Mutating a minibinder against the thioesterase THEM4

The starting design was a 93-residue minibinder that lay across strands and neighbouring loops of its target, acyl-coenzyme A thioesterase THEM4 from Chloroflexota. None of these binders was made or assayed, so the structures and outcomes are all predictions.

Target sequence: MKRRMLKQPSSSNCFVCGRDNPIGLRMHFFTAEDGCVHADYVPRAEHQGYPGVMHGGLITAMLDEIIGRTAIANDLWCMTAKLEVRFRKPVPIGAPLKIMGEITKNSGRLLEGHGEIRLSDGSLAAEAHATYLRIPDDQLAEFKRALTDWRVDE

Starting binder: GAVEYTFNLDTPKGLKVLKKLLARLGFNVEDLDADKVKELMKILADNQYLMPRSVEVEYDPEKDTFTVTDKKAELLDADDVEEAEGVTMTVLN

Predicted starting complex, target first:
């Protein structure tokens, strides 16, 4: 069965999604019909912490981005207020990763979410619980103008 | 003028008034108990830059109290606060 997925926009310089960031991850994000957000990624040698293992800070950045992208997919523009990450298994360099995010609770201006990274055998390597605050109305227009190259990549 | 509210959430009236203020700020807090409201208030105090520019939230960990500055005096009516145990209001100029 083929799953219908919609590719999300990206910016030019974001560390995680930025198309033109020379030191970035250049991840691509896809929204599923159930509203969850997915990404695939294979870490390279440049992403290591200890030799052969992906740096925990990069794992954290991926989880923050995938969860926040679930809010953006529903036009809920927010910023991270709290992020708690649990590292379950090392993420080897070269291992294909499945990354997924979802919003688990919407309390108006407060959003809660969950994200996970799984290895190719399906095992959970890392996960996060996040709290987001929606950008207040008196700041939102200014924030959106700063995203001048926000588009779906070809 | 600006007004400043200080909340002690150990009273049901203080909690009720704070929930009304939070609803005016766009939070769905109707079903939260005092502990969950305190958790939310700490998040807001720690992330002040994500509050409307007219609103400031501070937490005093020694007194376990929250102070909300409402620069436009538009979040609560006088009737909401009058004689409410656990809420102190100060007019600022």
């Amino acid at each position: 069965m083929k799953r219908r997925m919609l590719k999300q926009p990206s910016s030019s310089n974001c560390f995680v999604c930025g198309r033109d960031n020379p030191i970035g991850l250049r991840m691509h994000f896809f929204t599923a019909e159930d509203g969850c957000v997915h990404a695939d990624y294979v870490p390279r040698a440049e992403h290591q912490g200890y030799p052969g293992v992906m740096h925990g800070g990069l794992i954290t950045a991926m989880l923050d981005e995938i969860i926040g992208r679930t809010a953006i997919a529903n036009d809920l523009w927010c910023m991270t207020a709290k992020l708690e990450v649990r590292f379950r298994k090392p993420v080897p360099i070269g291992a294909p990763l499945k990354i997924m995010g979802e919003i688990t609770k919407n309390s108006g201006r407060l959003l809660e979410g969950h994200g996970e990274i799984r290895l190719s055998d399906g095992s959970l390597a890392a996960e996060a619980h996040a709290t987001y605050l929606r950008i207040p109305d008196d700041q939102l227009a200014e924030f959106k103008r700063a995203l001048t190259d926000w588009r779906v990549d070809e | 003028g600006a007004v400043e509210y200080t909340f002690n959430l150990d009273t049901p009236k203080g909690l009720k008034v704070l929930k009304k203020l939070l609803a005016r700020l766009g939070f769905n807090v109707e079903d939260l108990d005092a502990d969950k409201v305190k958790e939310l208030m700490k998040i807001l105090a720690d992330n002040q830059y994500l509050m409307p520019r007219s609103v400031e939230v501070e937490y005093d960990p020694e007194k376990d109290t929250f102070t909300v500055t409402d620069k436009k005096a538009e979040l609560l009516d006088a009737d909401d606060v009058e004689e409410a145990e656990g809420v102190t209001m100060t007019v600022l100029n």

In one binder loop, Gly26 and Asn28 formed backbone hydrogen bonds with target Arg109 and Ser107, while Phe27 rested against target Arg109, Leu110 and Leu133. From the binder's second helix, Leu40 met target Leu110 and Leu44 met target Leu133. In the following loop, Asn47, Tyr49 and Leu50 together covered target Met79, Ala81 and Leu133, and Met51 through Arg53 reached the target stretch from Pro136 to Glu142. Each mutant was compared with the parent sequence, meaning the best design up to that point.

1. M51L with P52Y left the predicted hold on the target looser than that of the parent sequence. Binder Leu51 kept the backbone hydrogen bond to target Gln139, and Tyr52 touched target Asp138 as well as Pro136. The contacts don't explain the decline, though losing proline may have made the loop less rigid.

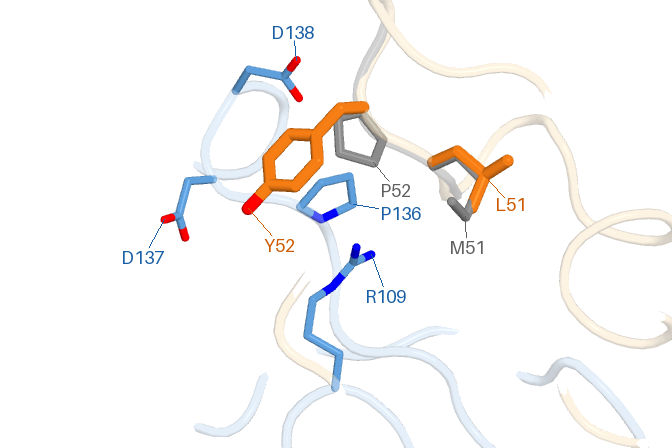
P52Y and M51L near target Pro136 and Asp138, with old side chains in gray, new ones in orange and target residues in blue. Only one of the repeated predictions is pictured each time, with dashes for its possible hydrogen bonds; the text counts only contacts that most of the models share.

2. On a quick pass, L32R with I43L seemed to help predicted binding. Binder Leu32 had made no lasting contact, whereas Arg32 formed a hydrogen bond with target Ser107 and a salt bridge with Glu112, despite the nearby positive charge of Lys105. In the helix, Ile43 had only grazed target Ala81, Thr131 and Leu133, and Leu43 settled against them. Either mutation could have helped, and this mutant became the parent sequence.

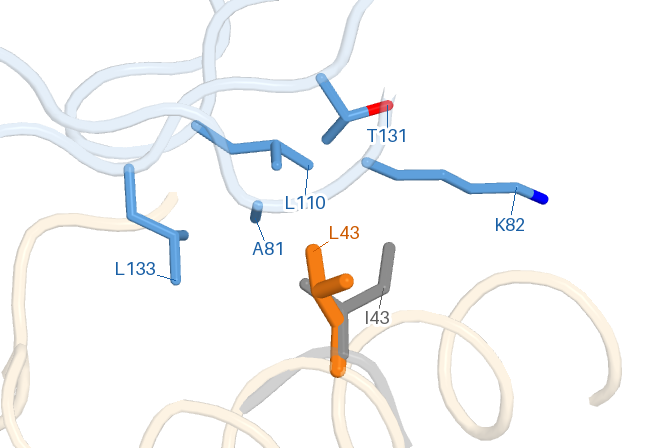
I43L beside target Ala81, Thr131 and Leu133.

3. The R32Y and L50I mutant underperformed the parent sequence in modelled binding. Binder Tyr32 only brushed target Ser107 and Leu110, giving up arginine's hydrogen bond and salt bridge. Ile50 kept leucine's contacts, including target Met79 and Leu133, although binder Leu43 and Asn47 came away from Leu133. The lost polar contacts were a plausible cause, but not an isolated one.

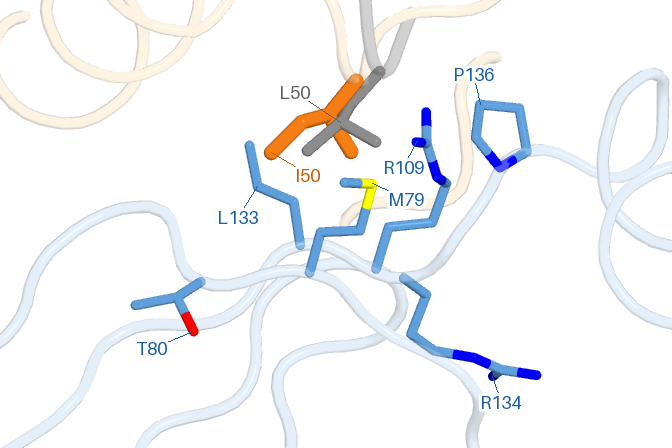
L50I beside target Met79, Arg109 and Leu133.

4. Following F27Y and L40I, the complex showed improved binding in the prediction. Binder Tyr27 stayed against target Arg109 and Leu110 but left Leu133, and Ile40 met Leu110 as leucine had. Elsewhere, binder Arg32 now leaned on target Lys105, and salt bridges joined binder Lys36 to target Glu112 and binder Arg53 to target Asp138, while some backbone hydrogen bonds and Leu43's contact with Leu133 disappeared. The gain may have come from a subtle reseating of the binder. Both mutations were carried forward.

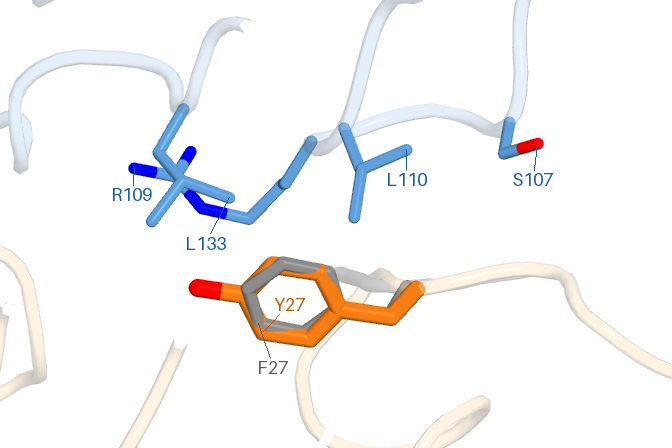
F27Y beside target Arg109, Leu110 and Leu133.

5. Here's what D31V with R32L did: it lowered predicted affinity sharply. Binder Asp31 had formed a salt bridge with target Lys105, but Val31 found no stable partner. Leu32 just skimmed Lys105 and lost arginine's bonds to target Ser107 and Glu112. Hydrocarbon side chains cannot pair with those polar groups, which probably explained the drop.

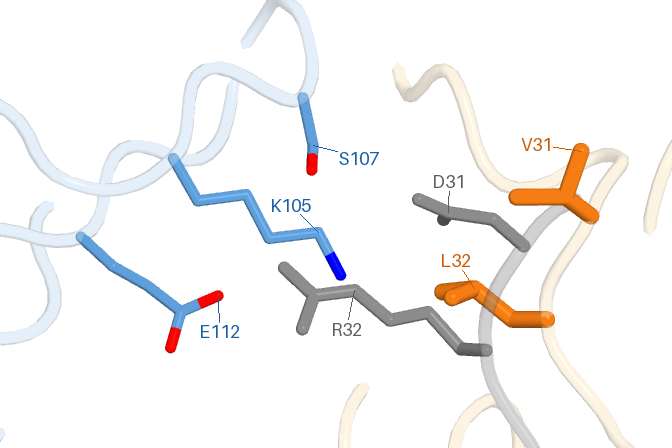
R32L and D31V near target Lys105, Ser107 and Glu112.

6. R32K with L44V was expected to weaken the complex greatly. Binder Lys32 kept the positive charge yet held none of arginine's contacts, suggesting that the site needed the reach and broad hydrogen-bonding head of arginine. In the helix, the shorter Val44 scarcely reached target Leu133, which Leu44 had pressed against. Both substitutions looked conservative, and both cost contacts.

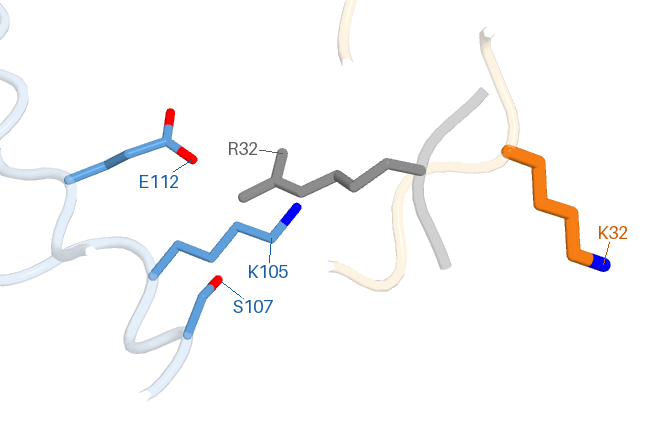
R32K near target Lys105, Ser107 and Glu112.

7. Y27D with E39Q left the modelled hold far looser. Binder Asp27 made a salt bridge with target Arg109 and hydrogen bonds to the backbone of Arg109 and Leu110, but lost the ring's packing against Leu110. Neutral Gln39 gave up the salt bridge between binder Glu39 and target Lys82. The new polar bonds apparently could not make up for these losses.

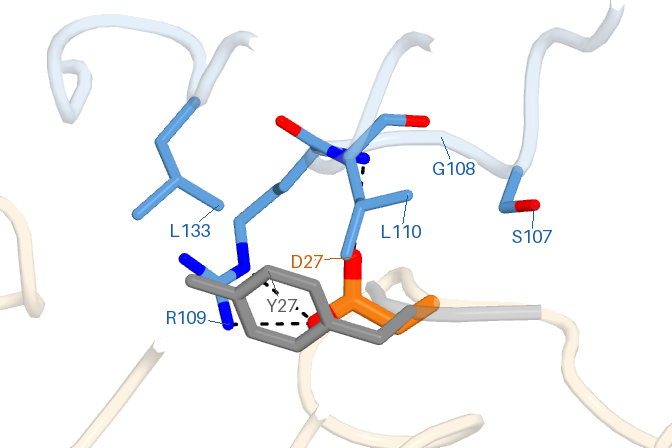
Y27D beside target Arg109 and Leu110.

8. A quick look at L25R with K36E suggested that the pair was about neutral for predicted binding, so the parent sequence stayed. Binder position 25, in the first helix, only grazed target Arg109 as either leucine or arginine. Glu36 lost lysine's salt bridge with target Glu112, and binder Tyr27 eased off target Leu110. That bridge therefore looked dispensable.

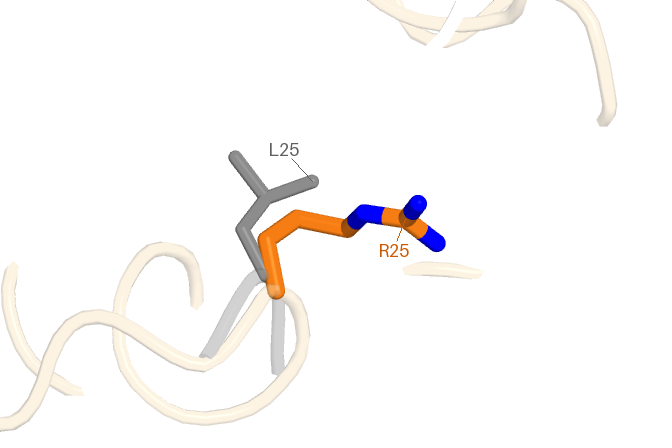
L25R, with no target residue close enough to be drawn.

9. The Y27K and R32Y mutant fell far short of the parent sequence in computed binding. Binder Lys27 still lay against target Arg109 and Leu110, but put a positive charge beside the arginine. Tyr32 rested on target Lys105 and hydrogen-bonded to Glu112, without the salt bridge or the bond to Ser107. Similar packing seemed insufficient once the charges changed.

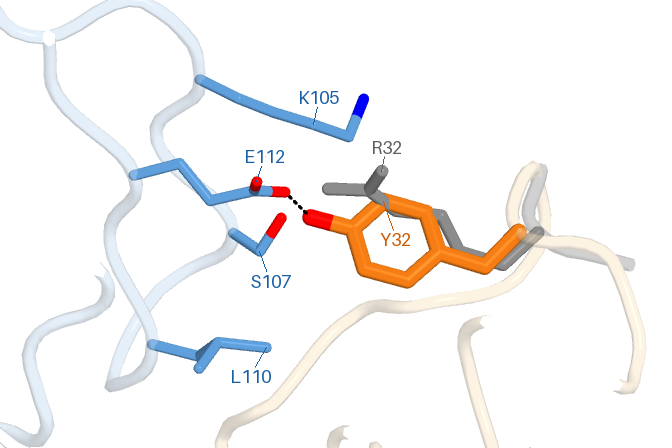
R32Y near target Lys105, Ser107 and Glu112.

10. Following R32V and L43H, the complex showed severely impaired binding in the model. Binder Val32 hardly touched target Lys105 and could not bond to Ser107 or Glu112, and the neighbouring Asp31 lost its salt bridge with Lys105. His43 kept target Thr131 but traded Ala81 for Lys82. The loss of the polar cluster was the likelier cause, though histidine may have contributed.

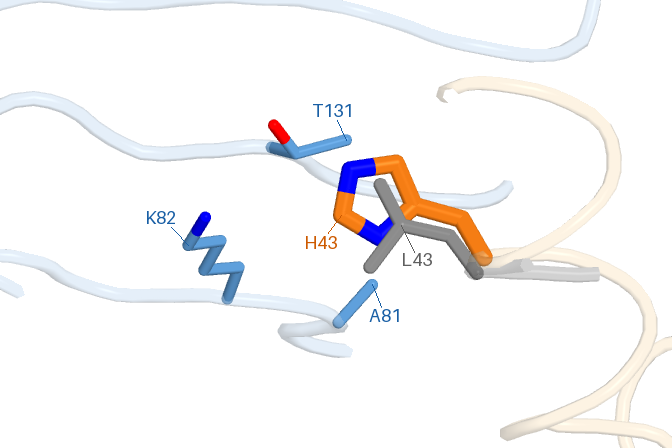
L43H beside target Ala81, Lys82 and Thr131.

11. As for K36D with A78E, the pair raised predicted affinity. Binder Asp36 dropped lysine's salt bridge with target Glu112, and binder loop position 78 had no lasting contact before or after. The contacts don't account for the gain. Added negative charge might have suited a site rich in lysine and arginine, but that was only a guess. This mutant became the parent sequence.

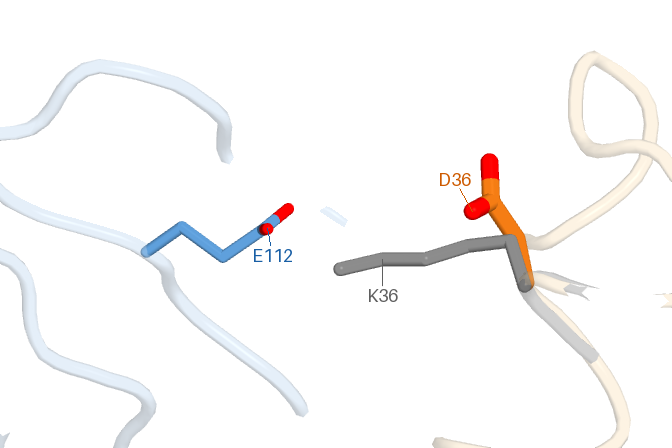
K36D near target Glu112.

12. G26N with L44E was expected to weaken the complex substantially. Binder Asn26 preserved glycine's backbone hydrogen bond with target Arg109. Glu44 still touched target Leu133 and gained a salt bridge with Arg109, while binder Tyr49 and Leu50 lost target Met79 and Pro136, respectively. A charge against hydrophobic Leu133 was probably costly, and the loop may also have preferred glycine's flexibility.

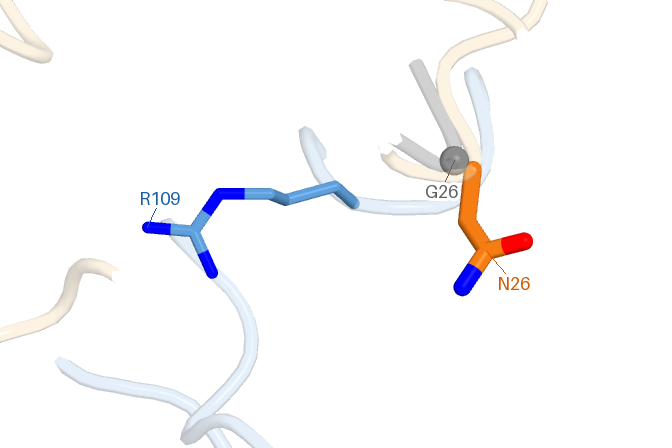
G26N beside target Arg109.

13. R32N with L50V left the predicted hold much looser. Binder Asn32 hydrogen-bonded to target Lys105 but no longer engaged Ser107 or Glu112, and Asp31's salt bridge and Asn28's packing on Ser107 went too. Leu50 had spanned target Met79, Leu133 and Pro136, whereas Val50 reached only Leu133. Both replacements seemed too short for their sites.

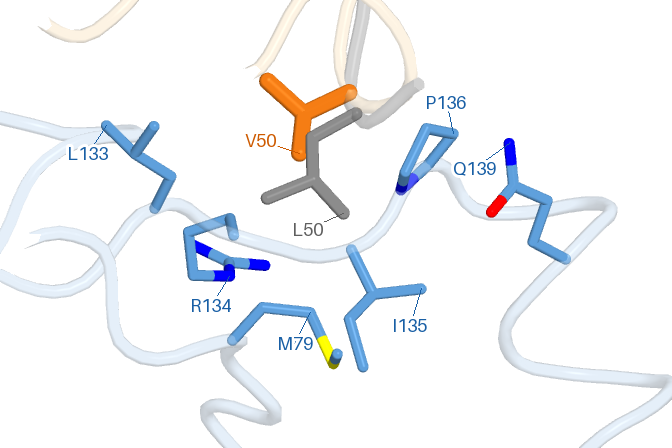
L50V near target Met79, Leu133 and Pro136.

14. On a quick pass, N28L with N47M seemed to leave computed binding about the same. Binder Leu28 kept the backbone hydrogen bond with target Ser107, which needs no particular side chain, and added contact with Gly108. Met47 added target Thr80 to Ala81 and Leu133, while binder Tyr27 slipped off target Leu110. The extra contact brought no clear benefit, and the parent sequence was kept.

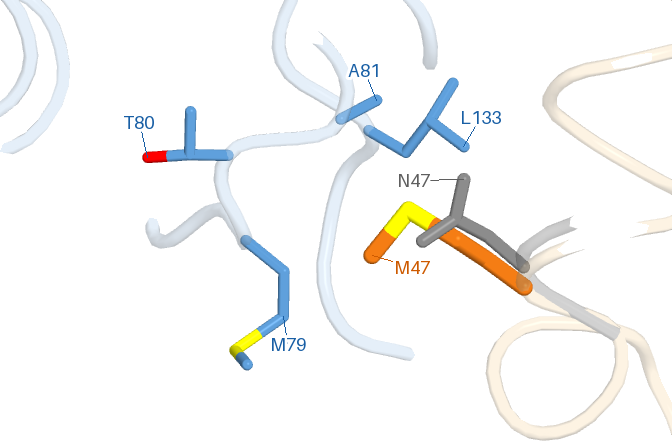
N47M beside target Thr80, Ala81 and Leu133.

15. The G26A and L44K mutant badly underperformed the parent sequence in predicted binding. Binder Ala26 retained the backbone bond with target Arg109 and also packed against it. Lys44 made only glancing contact with target Leu133, and binder Leu50 lost target Pro136. As with valine and glutamate, position 44 seemed to miss leucine's size and nonpolar surface, though losing Gly26 may also have mattered.

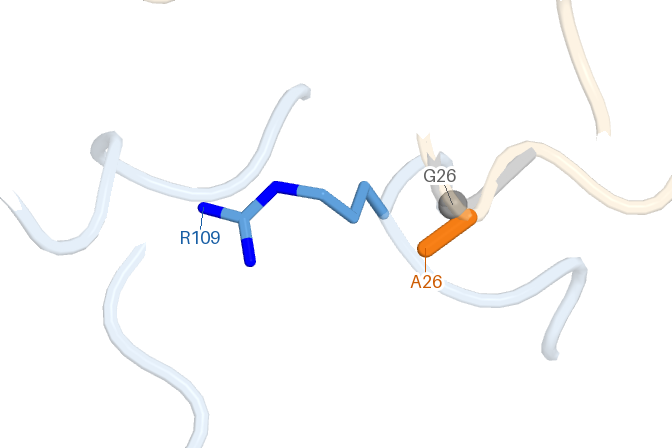
G26A beside target Arg109.

16. Following L43E and L50V, modelled binding was heavily impaired. Binder Glu43 exchanged leucine's packing on target Thr131 for a salt bridge with Lys82. Val50 held target Met79 and Leu133 but fell short of Pro136. Again, a new salt bridge apparently did not repay lost nonpolar contact.

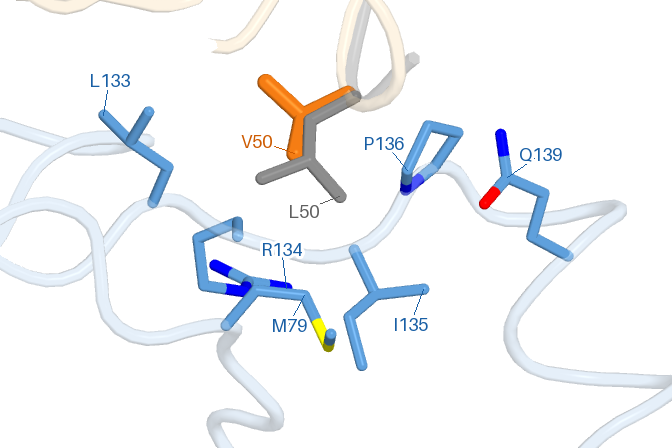
L50V near target Met79, Leu133 and Pro136.

17. Here's what Y27H with R32E did: it lowered predicted affinity steeply. The binder shifted on the target. Its His27 hydrogen-bonded to target Arg109 and moved from Leu110 to Leu133 and Pro136. Glu32 bonded to the backbone of Arg109 and abandoned target Lys105, Ser107 and Glu112, perhaps repelled by the glutamate. The original backbone pairings of binder Gly26 and Asn28 were lost as well.

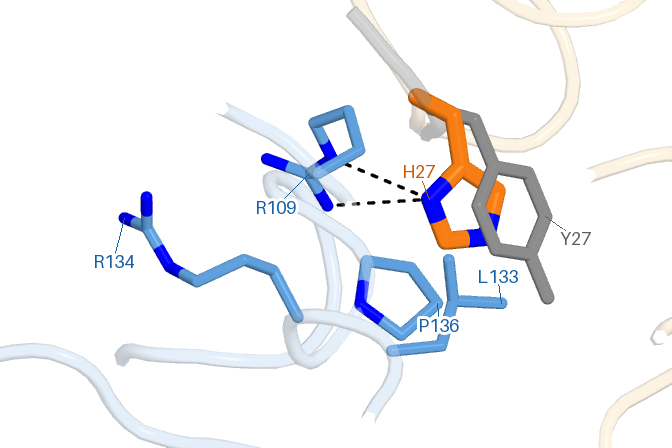
Y27H near target Arg109, Leu133 and Pro136, with the old binder laid onto the new pose.

The best design overall was mutant 11, carrying F27Y, L32R, K36D, L40I, I43L and A78E. Its predicted binding was far better than that of the starting design, and its interface was modelled with confidence.

Final binder: GAVEYTFNLDTPKGLKVLKKLLARLGYNVEDRDADDVKEIMKLLADNQYLMPRSVEVEYDPEKDTFTVTDKKAELLDEDDVEEAEGVTMTVLN

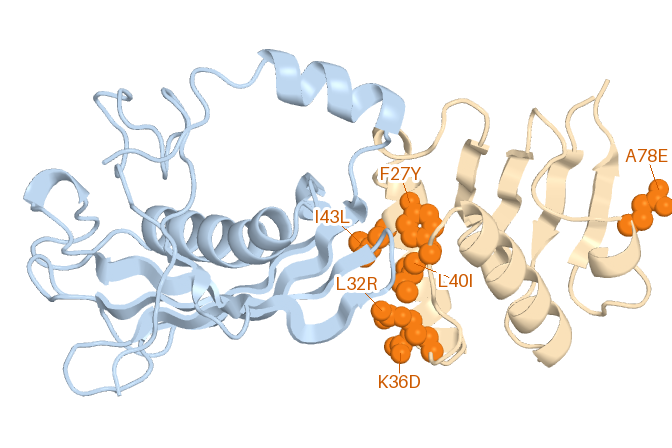
The whole final complex, with the target in pale blue, the binder in pale orange and side chains that differ from the start as orange spheres.

Mutations always came in pairs, so preferences at single positions were inferred. The predictions favored a polar cluster, with binder Arg32 reaching target Ser107 and Glu112 and binder Asp31 pairing with target Lys105. Every mutant that replaced Arg32 did worse, even with lysine. They also favored backbone pairing from binder Gly26 and Asn28, with tyrosine at 27 against target Arg109 and Leu110.

Around target Met79, Leu110, Thr131, Leu133 and Pro136, the predictions favored nonpolar cover from binder Ile40, Leu43, Leu44 and Leu50, flanked by Asn47 and Tyr49. Binder positions 25, 28, 36 and 47 appeared more tolerant. The changes they disfavored were replacing Gly26, shortening Leu44 or Leu50, and putting a charge at 27, 43 or 44, even when it made a new salt bridge.